Fitting an antibody to a DsrE/DsrF family protein

The target is an intracellular sulfur oxidation protein of the DsrE/DsrF family, from Pseudomonadota. The site is largely helical, with contributions from strands and loops, and mixes hydrophobic side chains with polar and positively charged ones.

Target sequence: MSENAVMRVVLHAPTPDALLRARNNAANLLREAPKAQIKIVVNAQAVVAALDSPHETLDAATWLCPNTLQRANRQTRDPLQVLPHGAILELAQLQQEGWLYVRA

The binder is an antibody Fv, which starts as: VH: QITLKESGPTLVKPTQTLTLTCTFSGFSFDDPEVYLSWIRQPPGKALEWLALINRKGNSANNPSLKSRLTVTKDTSKNQVVLTMTNMDPVDTATYYCARVSEDFIIQYWGQGTLVTVSS VL: DIQMTQSPSSLSTSVGDRVTITCRASQGIYDDLAWYQQKPGKAPKLLIYEASTLQSGVASRFSGSGSGTDFTFTISSLQPEDVATYFCQQYDSKPPTFGQGTKLEIK

Predicted structure:
């Protein structure tokens, strides 16, 4: 039984600089472990940064905090994803499910 | 004025289930940026986070305890309830209810209630 | 989990003295550190967040500093009402973790 056959990593980006690092970290990880599952979870000031600076391949794995979207009076765009709840709860649930947490 | 108050039994026997109620006032648990949390402190040891719950009742537990913990809410009573199964003497602690921010900064704490687990 | 090591575990000093309490994280946590005060028989109270930002309504004699792994909490001139237990909390990684506390007493 190989429950560890697929690495699952959540990269947390609360700032614009952290978003840049998370994108680089995700790209590097996927190059070295192509079967890894990655989520980039974005809250705080990084949400607006993600909206304004598209990433061709990683936007589909990028999840925005809905509370920050509402506070900024912004709409998401495809292929960015929106979390079903605030980032704090999502990050806690992912770790409870065994995702490896990396603060970018 | 924001307040949180823990209530429930102060003595529990090993293997029993603990149920604690947090009654809060001074804010509405209808704000998506507001979270409630349970935290405990065993005597002489560091505080330990137990669980988090949002206004819709979605929750997350500390992974080390997750199968033992259930957190629910009763918005009509301004209450959040912690249930912890299979209590053991090592679970003797002061249990706190708290209001936390989106960043997990603990903004308001309850007074705490000591729960002793012994025969 | 990130272990928070706080020192000293207790401290006894005089009114007017400078008090220094340290908190060390087992790995870098940027400035995602909070300090709390708990007076005997009372609920804990947030004093400082983001390592050095004073919470609204908190006296200016309280301060915090540090980043990465090493953090310091300071009371510039101890007052009688500052008798309490002080503890740190990291919020960089979920689950959050806490220092074991420093019990502060007056000689």
């Amino acid at each position: 039984m190989s429950e560890n056959a697929v690495m699952r990593v959540v990269l947390h980006a609360p700032t614009p600089d952290a978003l840049l690092r998370a994108r680089n970290n995700a790209a590097n990880l996927l190059r070295e472990a192509p079967k890894a599952q990655i989520k980039i979870v974005v809250n705080a000031q990084a949400v607006v940064a993600a909206l304004d600076s598209p990433h061709e391949t990683l936007d589909a794995a990028t999840w925005l905090c809905p509370n920050t979207l509402q506070r900024a009076n912004r709409q998401t765009r495809d292929p960015l994803q929106v979390l079903p709840h605030g980032a704090i709860l999502e990050l806690a649930q992912l770790q409870q499910e065994g995702w490896l947490y990396v603060r970018a | 004025q924001i307040t949180l108050k823990e209530s429930g039994p102060t003595l529990v026997k090993p293997t029993q289930t603990l149920t604690l109620t947090c009654t809060f006032s001074g804010f509405s648990f209808d704000d998506p940026e507001v979270y409630l949390s349970w935290i405990r402190q065993p005597p002489g040891k560091a505080l330990e986070w137990l669980a988090l719950i949002n206004r819709k009742g979605n929750s997350a537990n500390n992974p080390s305890l997750k199968s033992r913990l259930t957190v629910t809410k009763d918005t009509s009573k301004n209450q959040v309830v912690l249930t912890m199964t299979n209590m053991d003497p090592v679970d003797t602690a002061t249990y706190y209810c708290a209001r936390v921010s989106e960043d997990f900064i603990i903004q308001y704490w309850g007074q705490g209630t000591l729960v002793t687990v012994s025969s | 989990d990130i272990q928070m090591t706080q020192s000293p575990s207790s401290l006894s000093t005089s009114v007017g003295d400078r008090v220094t309490i340290t908190c060390r994280a087992s790995q870098g946590i940027y400035d995602d550190l909070a300090w709390y005060q708990q007076k005997p028989g009372k609920a804990p109270k947030l004093l400082i967040y983001e390592a050095s930002t004073l919470q609204s309504g908190v006296a200016s004699r309280f301060s915090g500093s540090g980043s990465g792994t090493d953090f310091t909490f300071t009371i510039s001139s101890l007052q009688p009402e500052d008798v309490a237990t002080y503890f740190c909390q990291q919020y960089d990684s979920k689950p959050p973790t806490f220092g074991q506390g420093t019990k502060l007493e007056i000689k």

Every structure and outcome here is computed, and none comes from a binding measurement. Numbering is sequential along each chain, and binder residues are labelled heavy or light.

In the starting model, heavy Y35, L52 and F104 gather around target I88. Heavy E33 and E102 form salt bridges with target R71, while light D32 and D92 do the same with target R103. Each step starts from the best design so far and is compared with it.

The first step is light Y30M, in CDR-L1, and it ranks far worse. The tyrosine lies against target R103 and hydrogen bonds to the backbone of target A104. Methionine has neither ring nor hydroxyl, which may be why the variant cannot be placed with confidence.

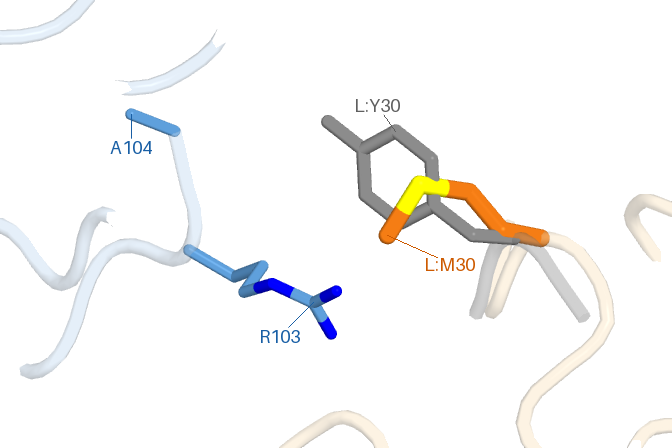
Light Y30M near target R103 and A104, with the old side chain gray, the new one orange and target residues blue. The close-ups each come from a single predicted structure, whose polar contacts are dashed; the discussion ignores those that don't recur across predictions.

With heavy L52Q, in CDR-H2, the modelled interface deteriorates sharply. Leucine rests on target I88 and L89, whereas the glutamine variant has no reliable binding position. A polar amide is probably a poor partner for these hydrocarbon side chains.

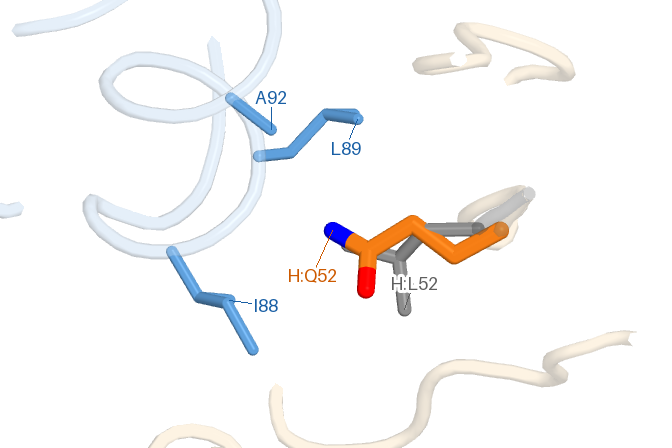
Heavy L52Q laid onto the earlier design's pose, with target I88, L89 and A92.

Heavy L52V, at the same position, ranks worse. Its placement is also uncertain. Valine is hydrophobic but shorter than leucine, suggesting that contact with target I88 and L89 takes reach as well as nonpolar character.

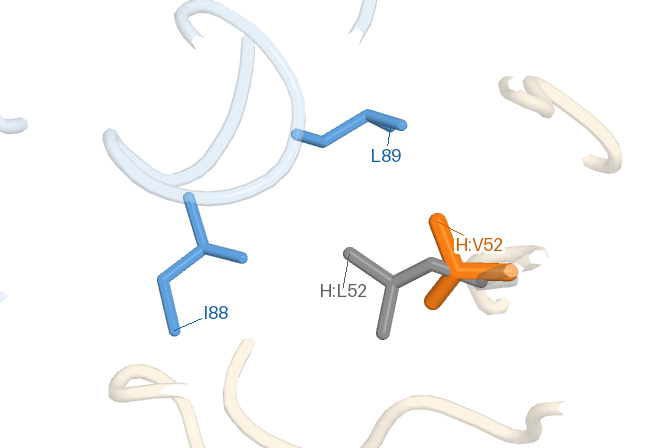
Heavy L52V beside target I88 and L89.

Next comes heavy F104W, in CDR-H3, and predicted affinity increases greatly. Both rings sit against target I88, but the larger indole plausibly fills the space more fully. Elsewhere, light K94 gains contact with target Y101, while light D92 loses its backbone hydrogen bond to that residue. The replacement is carried forward.

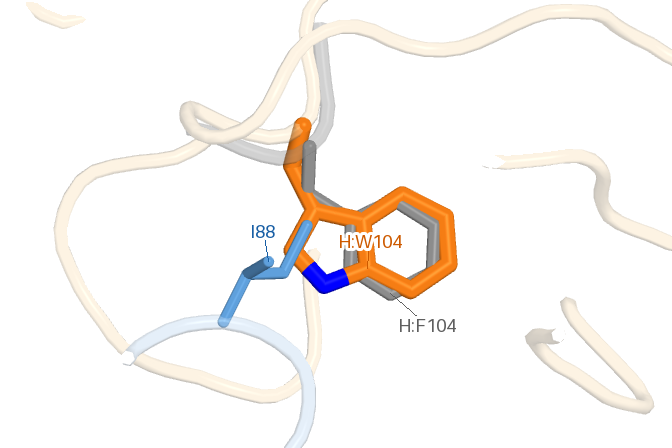
Heavy F104W beside target I88.

Pairing heavy S59D in CDR-H2 with heavy E102Y in CDR-H3 ranks far worse. The serine makes a backbone hydrogen bond to target Q93, and the glutamate hydrogen bonds to target N67 and pairs with target R71. No dependable pose emerges for the variant. Losing the charge near that arginine is a possible cause, but this step cannot separate the replacements.

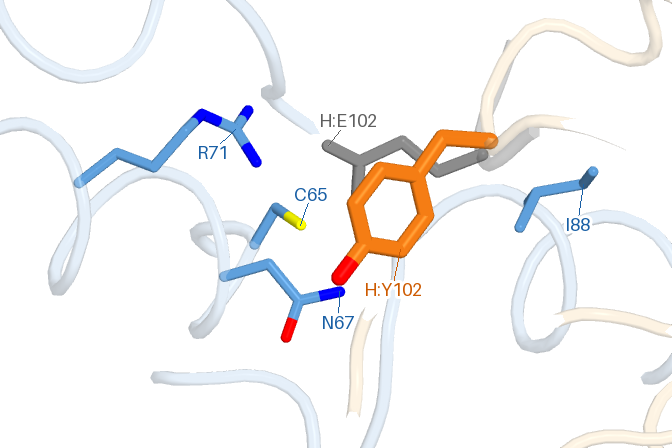
Heavy E102Y laid onto the earlier design's pose, with target C65, N67, R71 and I88.

When heavy E33Q in CDR-H1 joins light D92S in CDR-L3, predicted affinity decreases steeply. Heavy E33 lies against target N67 and forms a salt bridge with target R71, while light D92 pairs with target R103. Both charges disappear, and the complex becomes uncertain. Either loss, or both, could be responsible.

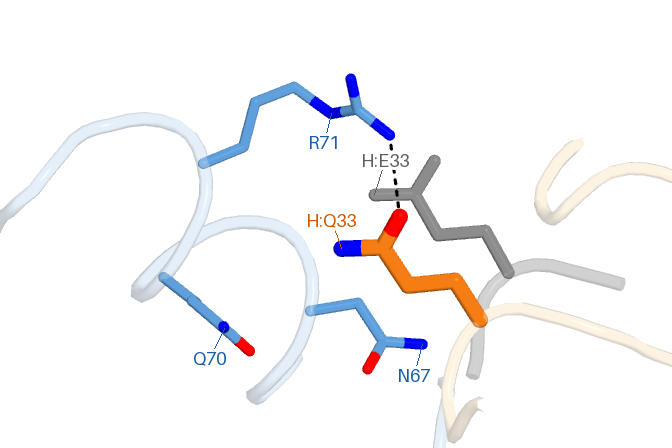
Heavy E33Q near target N67, Q70 and R71.

Light D32E, in CDR-L1, ranks worse. In the best design so far, this aspartate no longer holds a steady target contact. The longer glutamate reaches target R103 to form a salt bridge, and heavy E102 settles against target N67, but light K94 stops packing against target Y101. The added contacts apparently do not pay for the rearrangement.

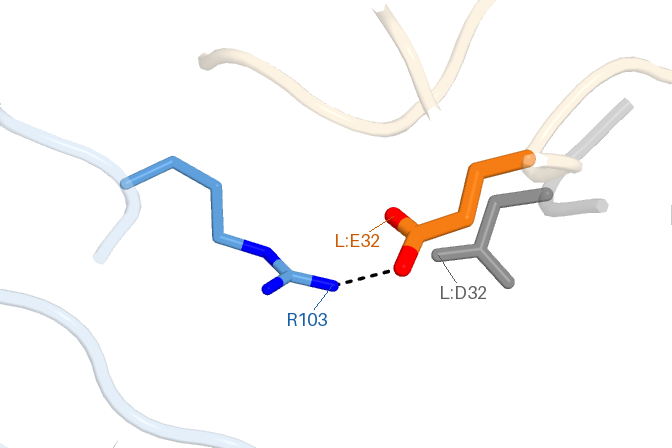
Light D32E beside target R103.

Heavy S101H and W104N together alter CDR-H3, and the modelled interface deteriorates badly. As before, heavy position 101 only grazes target I88 and heavy position 104 rests on it. Heavy E102, however, trades its salt bridge with target R71 for contact with target G86 and hydrogen bonds to the backbone of target A87 and I88. That shift or the missing indole could explain the drop, though neither replacement is tested alone.

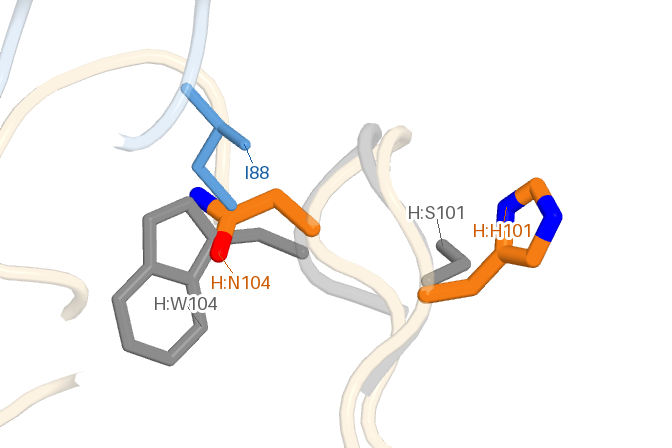
Heavy W104N and S101H around target I88.

With light K94I, in CDR-L3, the modelled interface improves. Lysine contacts target Y101 through packing and a backbone hydrogen bond. Isoleucine keeps these, reaches target I88 and L91, and adds a backbone hydrogen bond to target Q95. A branched nonpolar side chain seems to suit this hydrophobic patch better than a charged one, and it joins the best design so far.

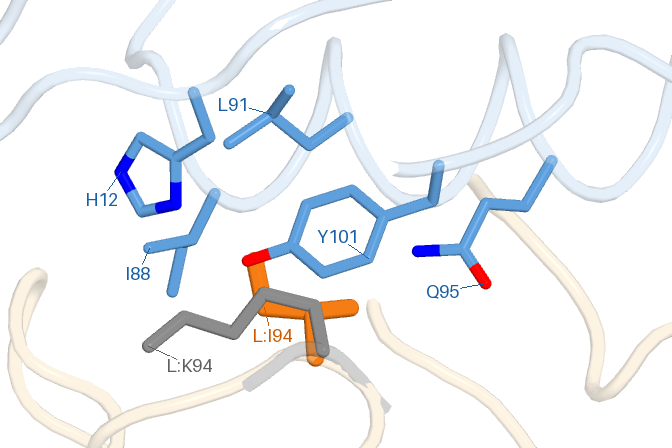
Light K94I among target H12, I88, L91, Q95 and Y101.

Heavy E102Y returns on its own and ranks far worse. Without the glutamate that engages target N67 and R71, the antibody has no convincing placement. Tyrosine is therefore enough to do the damage in this design, probably through lost charge, added bulk or both. The effect of heavy S59D remains unknown.

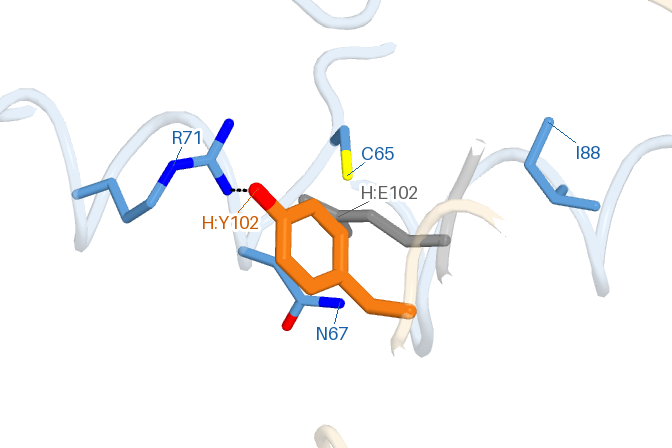
Heavy E102Y near target C65, N67, R71 and I88.

The next step is light I94F, and predicted affinity decreases sharply. Phenylalanine touches target A92 but gives up isoleucine's contacts with target I88, L91, Q95 and Y101. The changes spread: light D92 and S93 pick up target Y101, light Y30 switches its hydrogen bond from target R21 to A104, and heavy K66 loses target Q96. The ring may be too bulky to sit where isoleucine does.

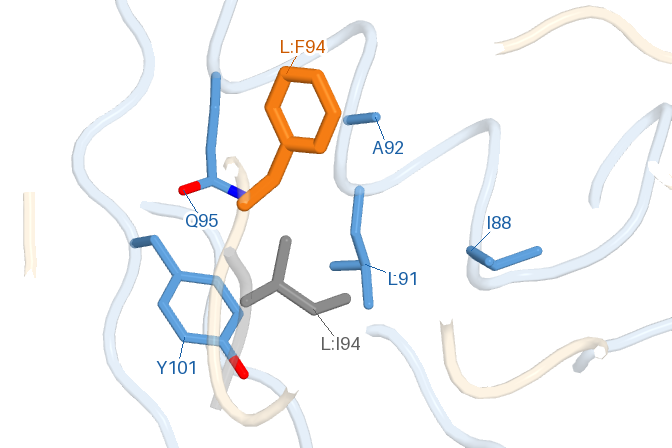
Light I94F among target I88, L91, A92, Q95 and Y101.

Heavy L52D combined with light S93N, in CDR-L3, ranks far worse. The serine only brushes target Y101 and R103, while the leucine covers target I88 and L89. The variant's pose is unreliable. A charge facing those hydrophobic residues is the likelier culprit, given the earlier replacements of heavy L52, but the asparagine may contribute.

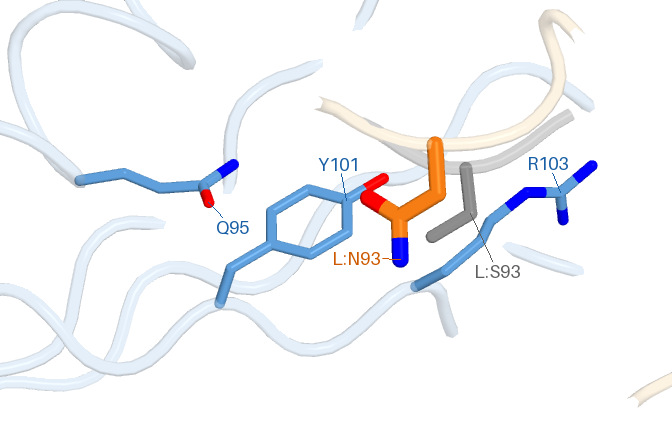
Light S93N laid onto the earlier design's pose, with target Q95, Y101 and R103.

After light P95L, also in CDR-L3, the modelled interface deteriorates greatly. Proline and leucine each make only glancing contact with target Q95, but neighbouring light I94 loses its backbone hydrogen bond to that residue. Proline restricts backbone motion, so its likely role is to hold the loop in shape.

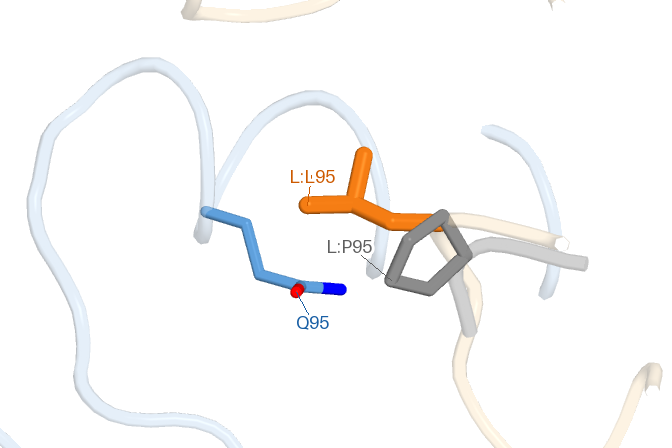
Light P95L beside target Q95.

Heavy E102D and D103Y arrive together in CDR-H3, and predicted affinity increases. The shorter acid keeps the salt bridge with target R71 and the hydrogen bond to target N67, and now also packs against the latter. Heavy D103 has no lasting contact, whereas the tyrosine meets target A44 and hydrogen bonds to target R71. Heavy W49, in the framework, also gains contact with target A92. The benefit plausibly comes from widening the interface while preserving the charge pair, though neither replacement can take sole credit. Both are kept.

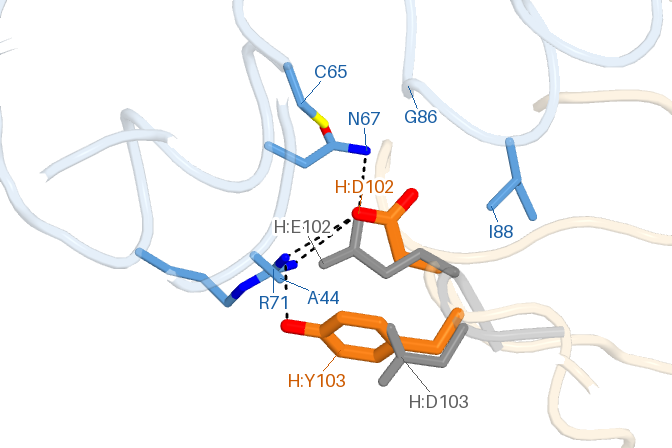
Heavy E102D and D103Y with target A44, C65, N67, R71, G86 and I88.

Light S93M leaves predicted affinity essentially unchanged. Methionine lies against target Y101 and R103, which serine hardly reaches. The contacts do not explain why this brings no gain, and the serine stays.

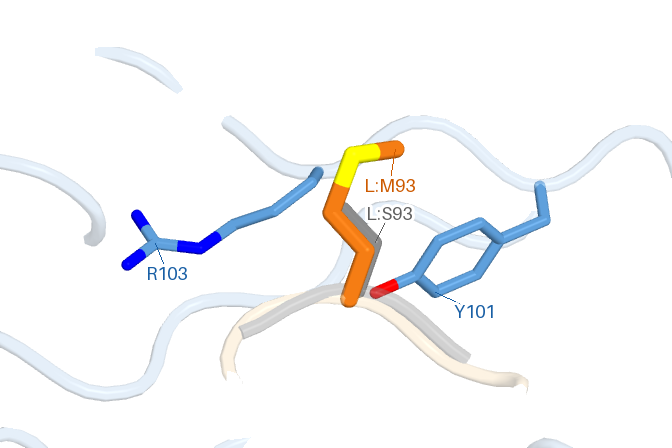
Light S93M beside target Y101 and R103.

Heavy P32G in CDR-H1, together with light S93T, ranks worse. Threonine adds packing against target Y101 and R103, but glycine loses the proline's backbone hydrogen bond to target N67. A floppier CDR-H1 is a reasonable explanation, although the threonine's own effect is untested.

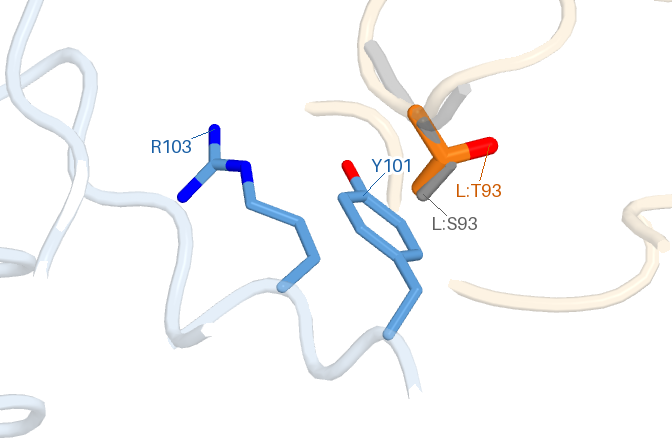
Light S93T beside target Y101 and R103.

With light D92E, predicted affinity decreases greatly. Both acids pack against target R103 and form a salt bridge with it, so the contacts offer no explanation. The extra methylene group may strain the local geometry.

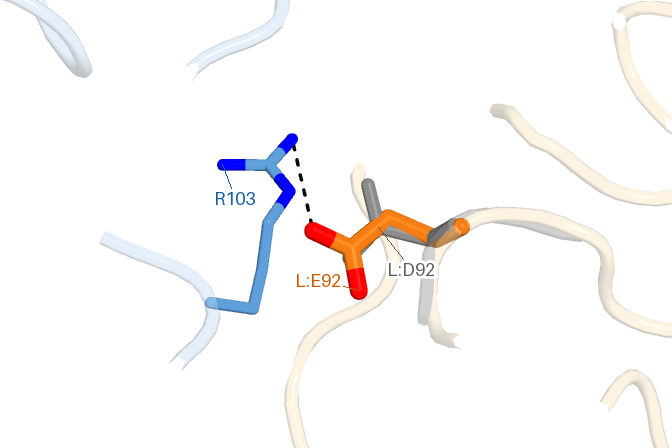
Light D92E beside target R103.

The best design overall carries heavy E102D, D103Y and F104W with light K94I. It ranks far better than the start, and its interface is predicted with confidence.

Final sequence: VH: QITLKESGPTLVKPTQTLTLTCTFSGFSFDDPEVYLSWIRQPPGKALEWLALINRKGNSANNPSLKSRLTVTKDTSKNQVVLTMTNMDPVDTATYYCARVSDYWIIQYWGQGTLVTVSS VL: DIQMTQSPSSLSTSVGDRVTITCRASQGIYDDLAWYQQKPGKAPKLLIYEASTLQSGVASRFSGSGSGTDFTFTISSLQPEDVATYFCQQYDSIPPTFGQGTKLEIK

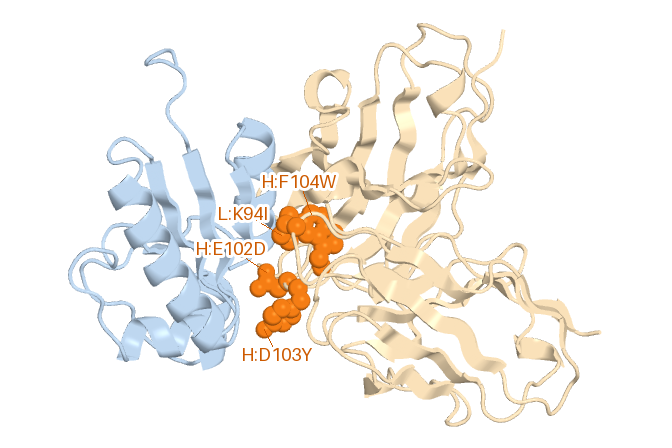
The final complex, with the target pale blue, the binder pale orange and side chains that differ from the start as orange spheres.

The predictions favor a hydrophobic centre around target I88, L89, L91 and A92, with side chains of particular shapes: tryptophan at heavy 104, leucine at heavy 52 and isoleucine at light 94. Shorter or polar residues at heavy 52 and phenylalanine at light 94 are disfavored.

On either side, they favor acids facing the target's arginines. Heavy E33 and an acid at heavy 102 meet target R71, with aspartate beside tyrosine at heavy 103 the best combination tried. Target R103 is best served by aspartate at light 92 and tyrosine at light 30. The predictions argue against lengthening the acids at light 32 and 92, or putting tyrosine at heavy 102. They also favor keeping proline at light 95, and possibly at heavy 32, where preserving loop shape appears to be worth more than extra contact at a marginal position such as light 93.